# Side-chain swaps in a minibinder against a YqgF/RNase H-like domain

The starting design was a helical minibinder of 86 residues, set against a YqgF/RNase H-like domain-containing protein from Candidatus Peregrinibacteria.

Target sequence: MSSPTVLGFDIGTRHTGVAIAFADSGMAVTKDTIDHTSNEELLASIGALVAQHHVKHCILGLPRLPGGEEGGQAAFVRSIGDKLAQKGMKVSYIDERYTTARNSQYDGNAAAACSILTIYLERTKNLT

Starting binder sequence: MTIEEYIEKLKELAETGKSSAEVFLGLHEIVLKGKPSKKELMDLYKSVRKIAAKTKNKYLKINFLQFRRAFRKKFPGDEEVEKLVQ

Computed backbone of the complex, before any changes:
Amino acid sequence: MSSPTVLGFDIGTRHTGVAIAFADSGMAVTKDTIDHTSNEELLASIGALVAQHHVKHCILGLPRLPGGEEGGQAAFVRSIGDKLAQKGMKVSYIDERYTTARNSQYDGNAAAACSILTIYLERTKNLT
Amino acid sequence: MTIEEYIEKLKELAETGKSSAEVFLGLHEIVLKGKPSKKELMDLYKSVRKIAAKTKNKYLKINFLQFRRAFRKKFPGDEEVEKLVQ
């Protein structure tokens, strides 16, 4: 029937943008941005979304430095991804240098999450 | 769920700051996988656009742009649809 649901995240230190889509669609939509003050709070919020939508695959935006190397923000994102993977999630990363929604006038976190998930969906559609 | 039921839910969510993700996922199913006529889909688009234009809900505005993208892709090269979404 409907394809599995996937979540996309623009992970920041205090705010994480959220997007959701059916895996076989080209349309990502936003959910409420997660406001968090700890890694534990962020992971709990992601876990609630995963349970709510029966998600098995999370797509994380990976913020690289201008030269392409990974810095502290990327290490932070990967630490969250590692914990999600430890809980059985499939985790994929999208280089945020390829997103165009970082300066959205509406909600930069939500728009970035939509861009991340949209890029992932377009890449998987083209490969299969 | 009917198109009218989705639109009524969207109007309710437009009055909040909460996301409309589940409504737009349902509307996406109708557009990409459903069987409504082109006329029905164009009417749906107009209704969603009207709500998005009036709301202060930033999530809903982003989701409308995503819906517009999916709707445009459904009818590539269609002059009537092109005129509507411009």

The binder's second helix lay across the target's I20, F22, M27 and V29, reaching H53. Its fourth helix followed the target loop from M27 to T33 and also met Y106, A110 and E122. Binder residues S19, Y59 and N63 all hydrogen-bonded to the backbone of target T30.

Every structure and binding effect here came from prediction, not laboratory testing. Each mutant was built on, and compared with, the best design so far, called the baseline.

## E22Q and K61E

Binder E22 rested against target H53, and K61 against target Y106. With both swaps, the predicted association deteriorated sharply. Q22 found no stable partner, while E61 still touched Y106. Losing the H53 contact or reversing the charge at 61 could each have contributed.

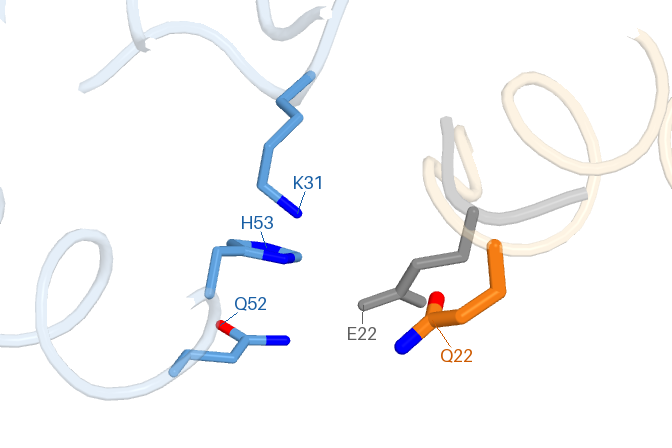
E22Q near target K31, Q52 and H53, with the old side chain gray, the new one orange and target residues blue. Here and below, any dashes link polar atoms that lie close in one sampled model; some don't hold up in repeat predictions, and the text doesn't count them.

## E22Y and Y59F

Besides E22, this mutant replaced Y59, which touched target K31, D32 and A110 and hydrogen-bonded to the backbones of T30 and T33. The pair was unfavorable for predicted binding. Y22 lost H53, and F59 lost K31 and the T33 bond. Phenylalanine lacks tyrosine's hydroxyl, which probably explained the missing bond.

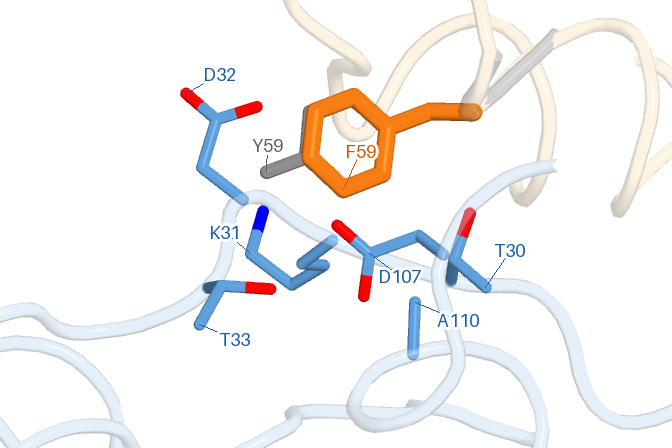
Y59F with target T30 to T33, D107 and A110.

## A21G and F24L

Binder A21 touched target K31, and F24 touched target V29. These swaps were predicted to weaken binding. G21 only grazed K31, and although L24 reached target I20, A21, F22 and V29, binder L25 lost V29. Glycine's flexibility may also have loosened the helix.

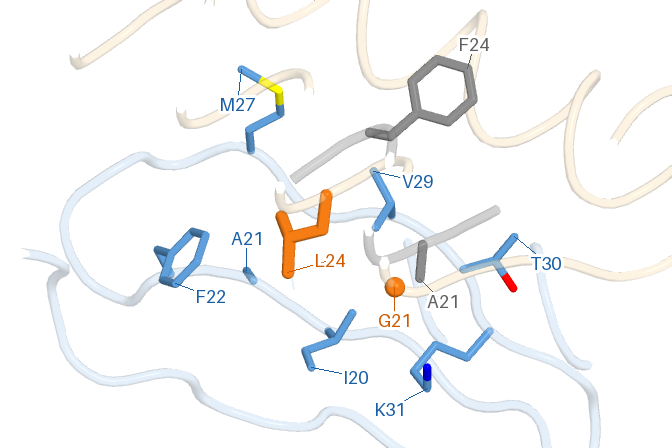
F24L and A21G with target I20 to F22 and V29 to K31.

## S19H and E22H

Binder S19 touched target K31 and hydrogen-bonded to T30 and D32, while E22 met H53. Predicted binding by this mutant trailed the baseline. H19 kept the same partners, though its own backbone no longer bonded to D32. H22 lost H53, a plausible cost shared with the earlier swaps there.

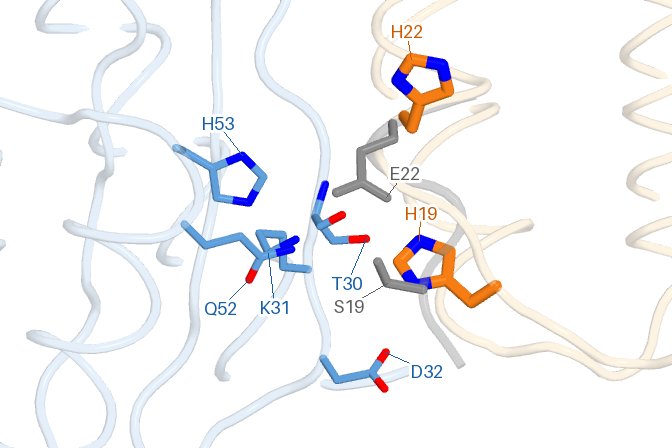
S19H and E22H with target T30 to D32, Q52 and H53.

## K18N, K61L and R69H

Binder K18 brushed target D32, K61 lay on Y106, and R69 formed a salt bridge with E122. The computed change in binding was a large decrease. N18 and L61 kept their contacts, but the short, mostly neutral H69 hardly reached E122. The broken bridge was a likely cause, although the mutant shed three positive charges at once.

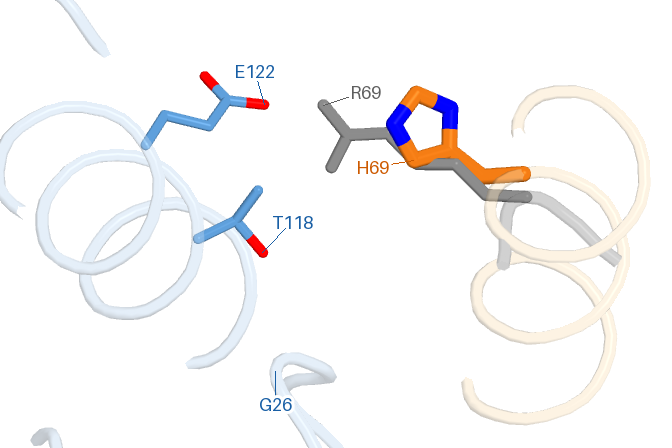
R69H with target G26, T118 and E122.

## G17P and A70L

Binder G17 had no lasting target contact, and A70 touched target M27. With these swaps, the modelled association deteriorated. P17 remained unengaged and L70 stayed on M27, while binder H28 moved from M27 to target F22. Crowding or a stiffened loop was possible, but the contacts did not settle the cause.

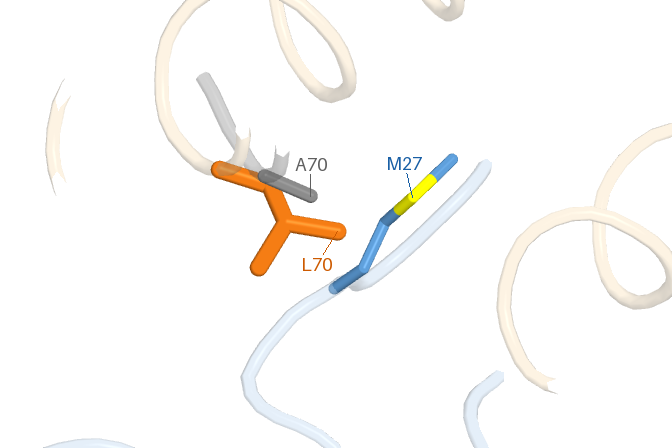
A70L beside target M27.

## A21W and K73S

Binder A21 sat against target K31, and K73 grazed E122. Together the swaps were about neutral for predicted binding, so the baseline stayed. W21 traded K31 for target T5, I20, F22 and H53, while S73 lost touch. Binder L25 and H28 lost V29 and M27 respectively, so gains and losses may have cancelled.

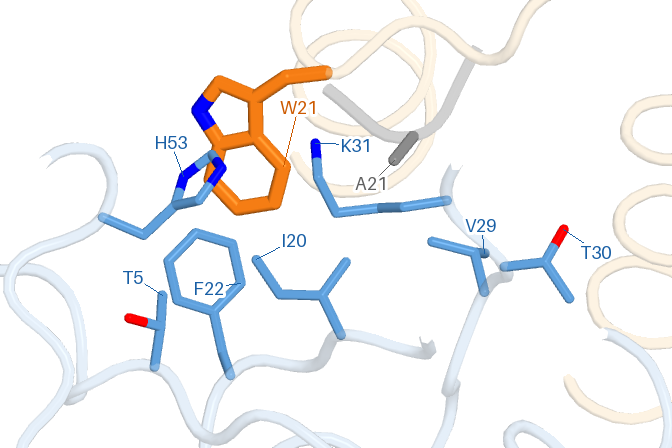
A21W with target T5, I20, F22, K31 and H53.

## A21E, N63E and A70E

Binder A21 and A70 touched target K31 and M27, and N63 lay against V29 while hydrogen-bonding to both the side chain and backbone of T30. The three glutamates were predicted to weaken binding greatly. No reliable bound arrangement emerged. Burying charges probably hurt, and glutamate's side chain cannot normally donate hydrogen bonds as asparagine's does.

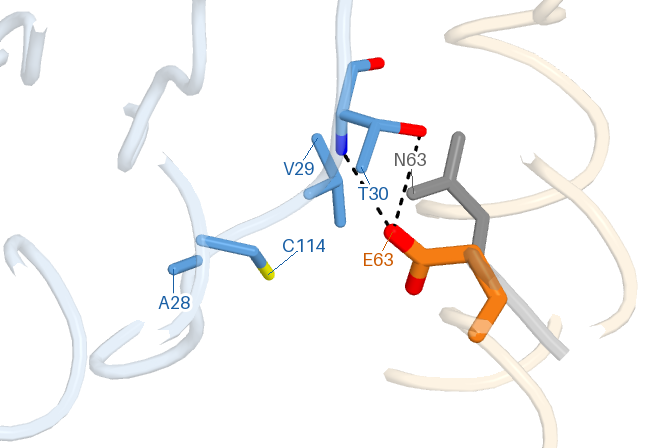
N63E with target A28, V29, T30 and C114.

## Y59F and K61E

Binder Y59 bonded to target T30 and T33, and K61 touched Y106. Expected binding by this double mutant fell short of the baseline. F59 lost both bonds and its contact with K31, whereas E61 retained Y106. Both swaps had appeared in weaker mutants before, but neither was tested alone.

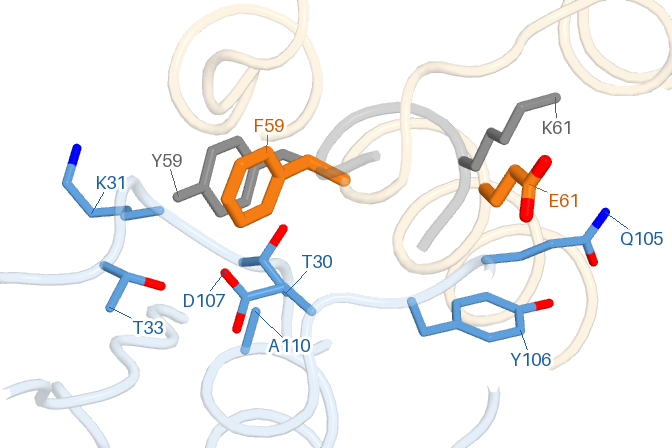
Y59F and K61E with target T30, K31, T33, Y106 and A110.

## L32N and K61N

Binder L32 lightly touched target S25, and K61 leaned on Y106. Predicted binding decreased. Both asparagines kept those contacts, which therefore explained little. Every replacement of K61 had preserved the Y106 contact in a weaker mutant, hinting that lysine's charge or length mattered.

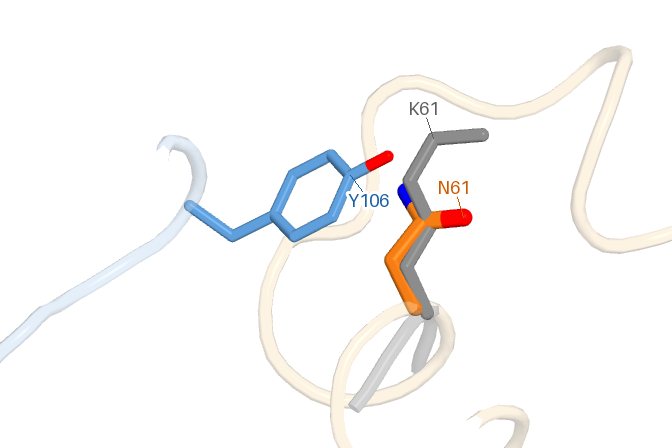
K61N beside target Y106.

## G17K and K46R

Neither binder G17, in a loop, nor K46, in the third helix, held a target contact. With these swaps, the predicted association improved, and both entered the baseline. K17 brushed target D32, while R46 stayed unengaged. Elsewhere, binder L32 settled on target S25 and I62 on A110, though Y59 lost K31. Attraction to the acidic D32 may have helped, but the contacts offered no firm explanation.

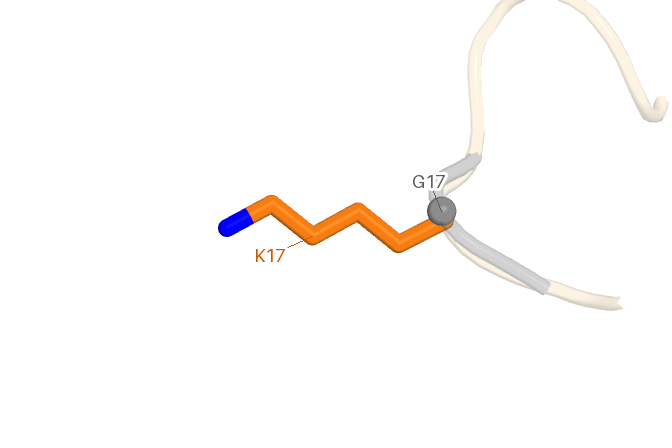
G17K, with no target residue close enough to draw.

## L41V and I62F

Binder L41 made no stable target contact, whereas I62 sat among target T30, Y106, D107, A110 and A111. The pair was favorable for predicted binding and was carried forward. F62 gave up D107 and A110 but reached C114, and V41 remained off the interface. The larger ring probably filled this mostly nonpolar hollow better, though an indirect effect of V41 could not be excluded.

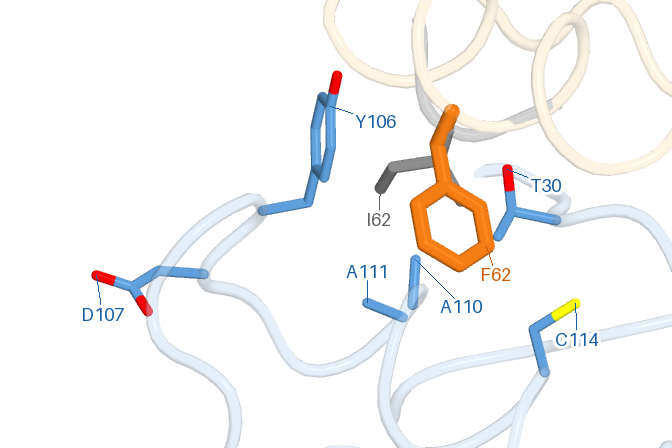
I62F with target T30, Y106, D107, A110, A111 and C114.

## A21G, E22N and H28F

In this baseline, binder A21 touched target K31, E22 formed a salt bridge with K31 and touched H53, and H28 met S25 and M27. The swaps were expected to weaken binding severely. The model could not place the mutant with confidence. Neutral asparagine could not keep the bridge, and glycine may have further unsettled the helix.

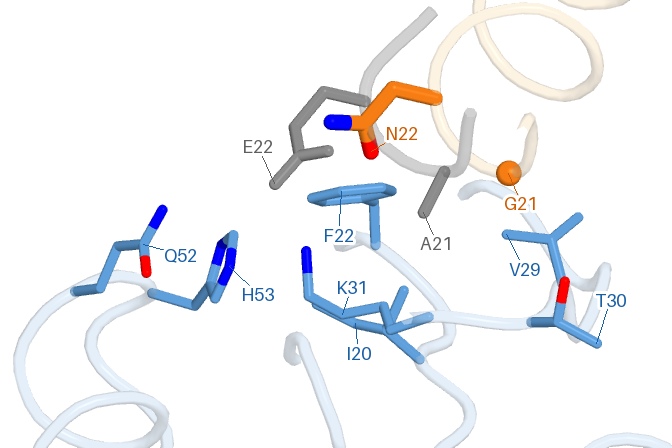
E22N and A21G with target I20, F22, K31 and H53.

## Y59H and F67Y

Binder Y59 touched target K31, D32 and A110 and bonded to the T33 backbone, while F67 lay on M27. Predicted binding by this mutant resembled the baseline, which was retained. H59 instead hydrogen-bonded to target T30 and touched D107, and Y67 kept M27. Histidine's polar ring may have supplied a substitute bond that phenylalanine could not.

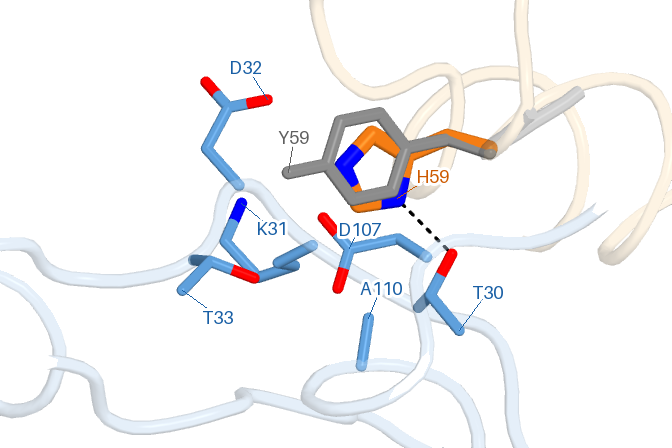
Y59H with target T30 to T33, D107 and A110.

## E15G, Q66M and K73R

Binder E15 and K73 had no persistent partners in this baseline, while Q66 bonded to the backbone of target A28 and touched C114. Computed binding increased, and all three swaps were kept. G15 stayed out of contact, M66 nestled against A28 and C114, and R73 formed a salt bridge with target E122 despite the nearby positive K125. Nonpolar packing and the added bridge plausibly outweighed the lost hydrogen bond, though their shares were unknown.

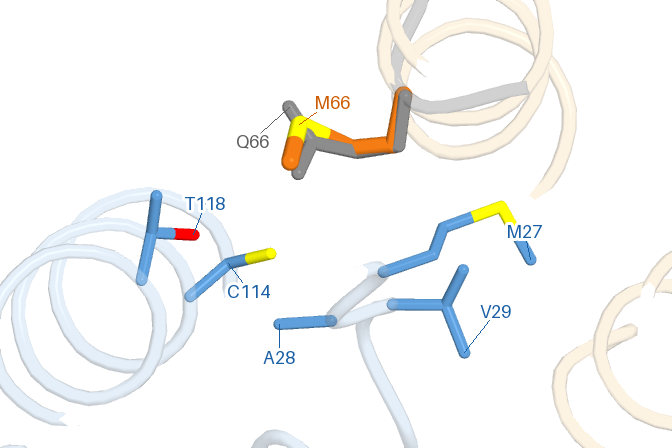
Q66M with target M27, A28, V29, C114 and T118.

## S19R and E22A

Binder S19 hydrogen-bonded to target T30 and D32, and E22 engaged K31 and H53. With both replaced, the predicted association deteriorated badly. No dependable placement was found. Removing an acid and adding a bulky base beside the positive K31 probably turned attraction into repulsion.

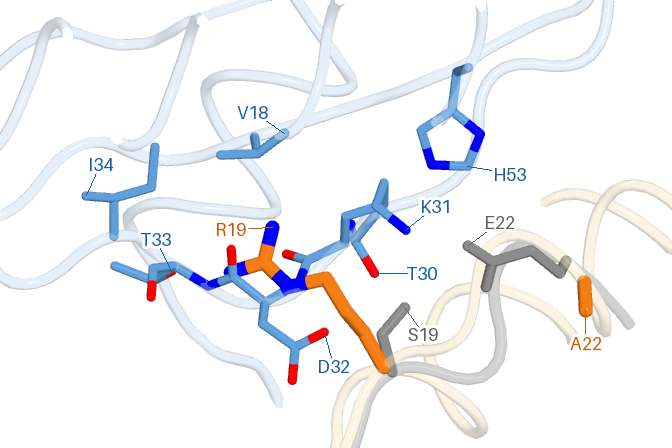
S19R and E22A, laid onto the earlier design's pose, with target T30 to T33 and H53.

## A21L and F62V

Binder A21 touched target K31, and F62 lay among T30, Y106, A111 and C114. The pair was strongly unfavorable for predicted binding. L21 only skimmed its neighbors, and V62 gained A110 but lost T30. Binder S19 also lost its T30 bond, and E22 lost K31 and H53. Valine may have underfilled the hollow, while leucine may have displaced E22. Bulk alone was an incomplete explanation, since the W21 mutant had held level.

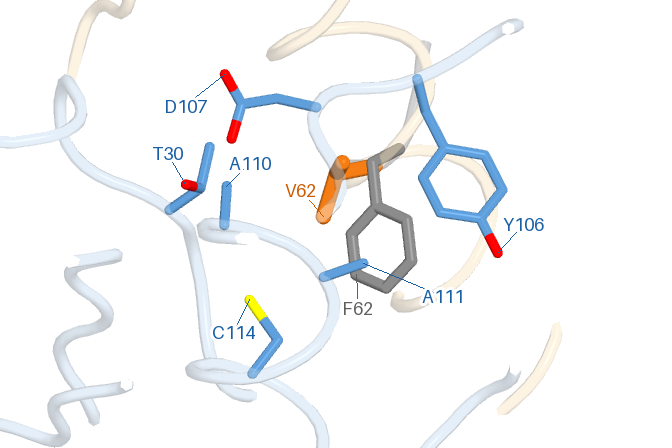
F62V with target T30, Y106, D107, A110, A111 and C114.

## The final design

The best design carried E15G, G17K, L41V, K46R, I62F, Q66M and K73R. Its predicted binding was far better than that of the start, and its interface was modelled with confidence.

Final binder sequence: MTIEEYIEKLKELAGTKKSSAEVFLGLHEIVLKGKPSKKEVMDLYRSVRKIAAKTKNKYLKFNFLMFRRAFRRKFPGDEEVEKLVQ

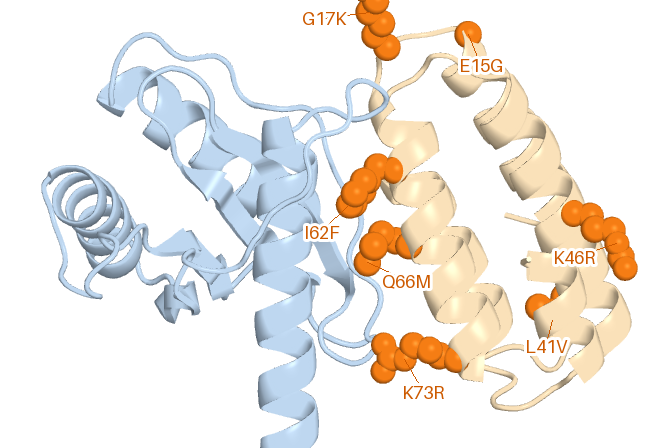
The final complex, with the target pale blue, the binder pale orange and side chains differing from the start as orange spheres.

## What this target wanted

Because swaps always came in groups, preferences at single positions remained inferences. The predictions favored hydrogen bonding along the target's T30 to T33 loop, supplied by binder S19, N63 and a polar aromatic at 59, where tyrosine was kept and histidine seemed tolerable. They also favored nonpolar packing: binder L25 on target I20, F22 and V29, F62 between T30, Y106 and C114, M66 on A28 and C114, and F67 and A70 on M27.

Among charged residues, the predictions favored glutamate at binder position 22, facing target K31 and H53, lysine at 61 beside Y106, and arginines at 69 and 73 facing E122. They argued against replacing E22 or K61, shortening the side chains at 62 or 69, putting glycine at 21 or phenylalanine at 59, enlarging S19, and crowding glutamates into the packed positions 21, 63 and 70.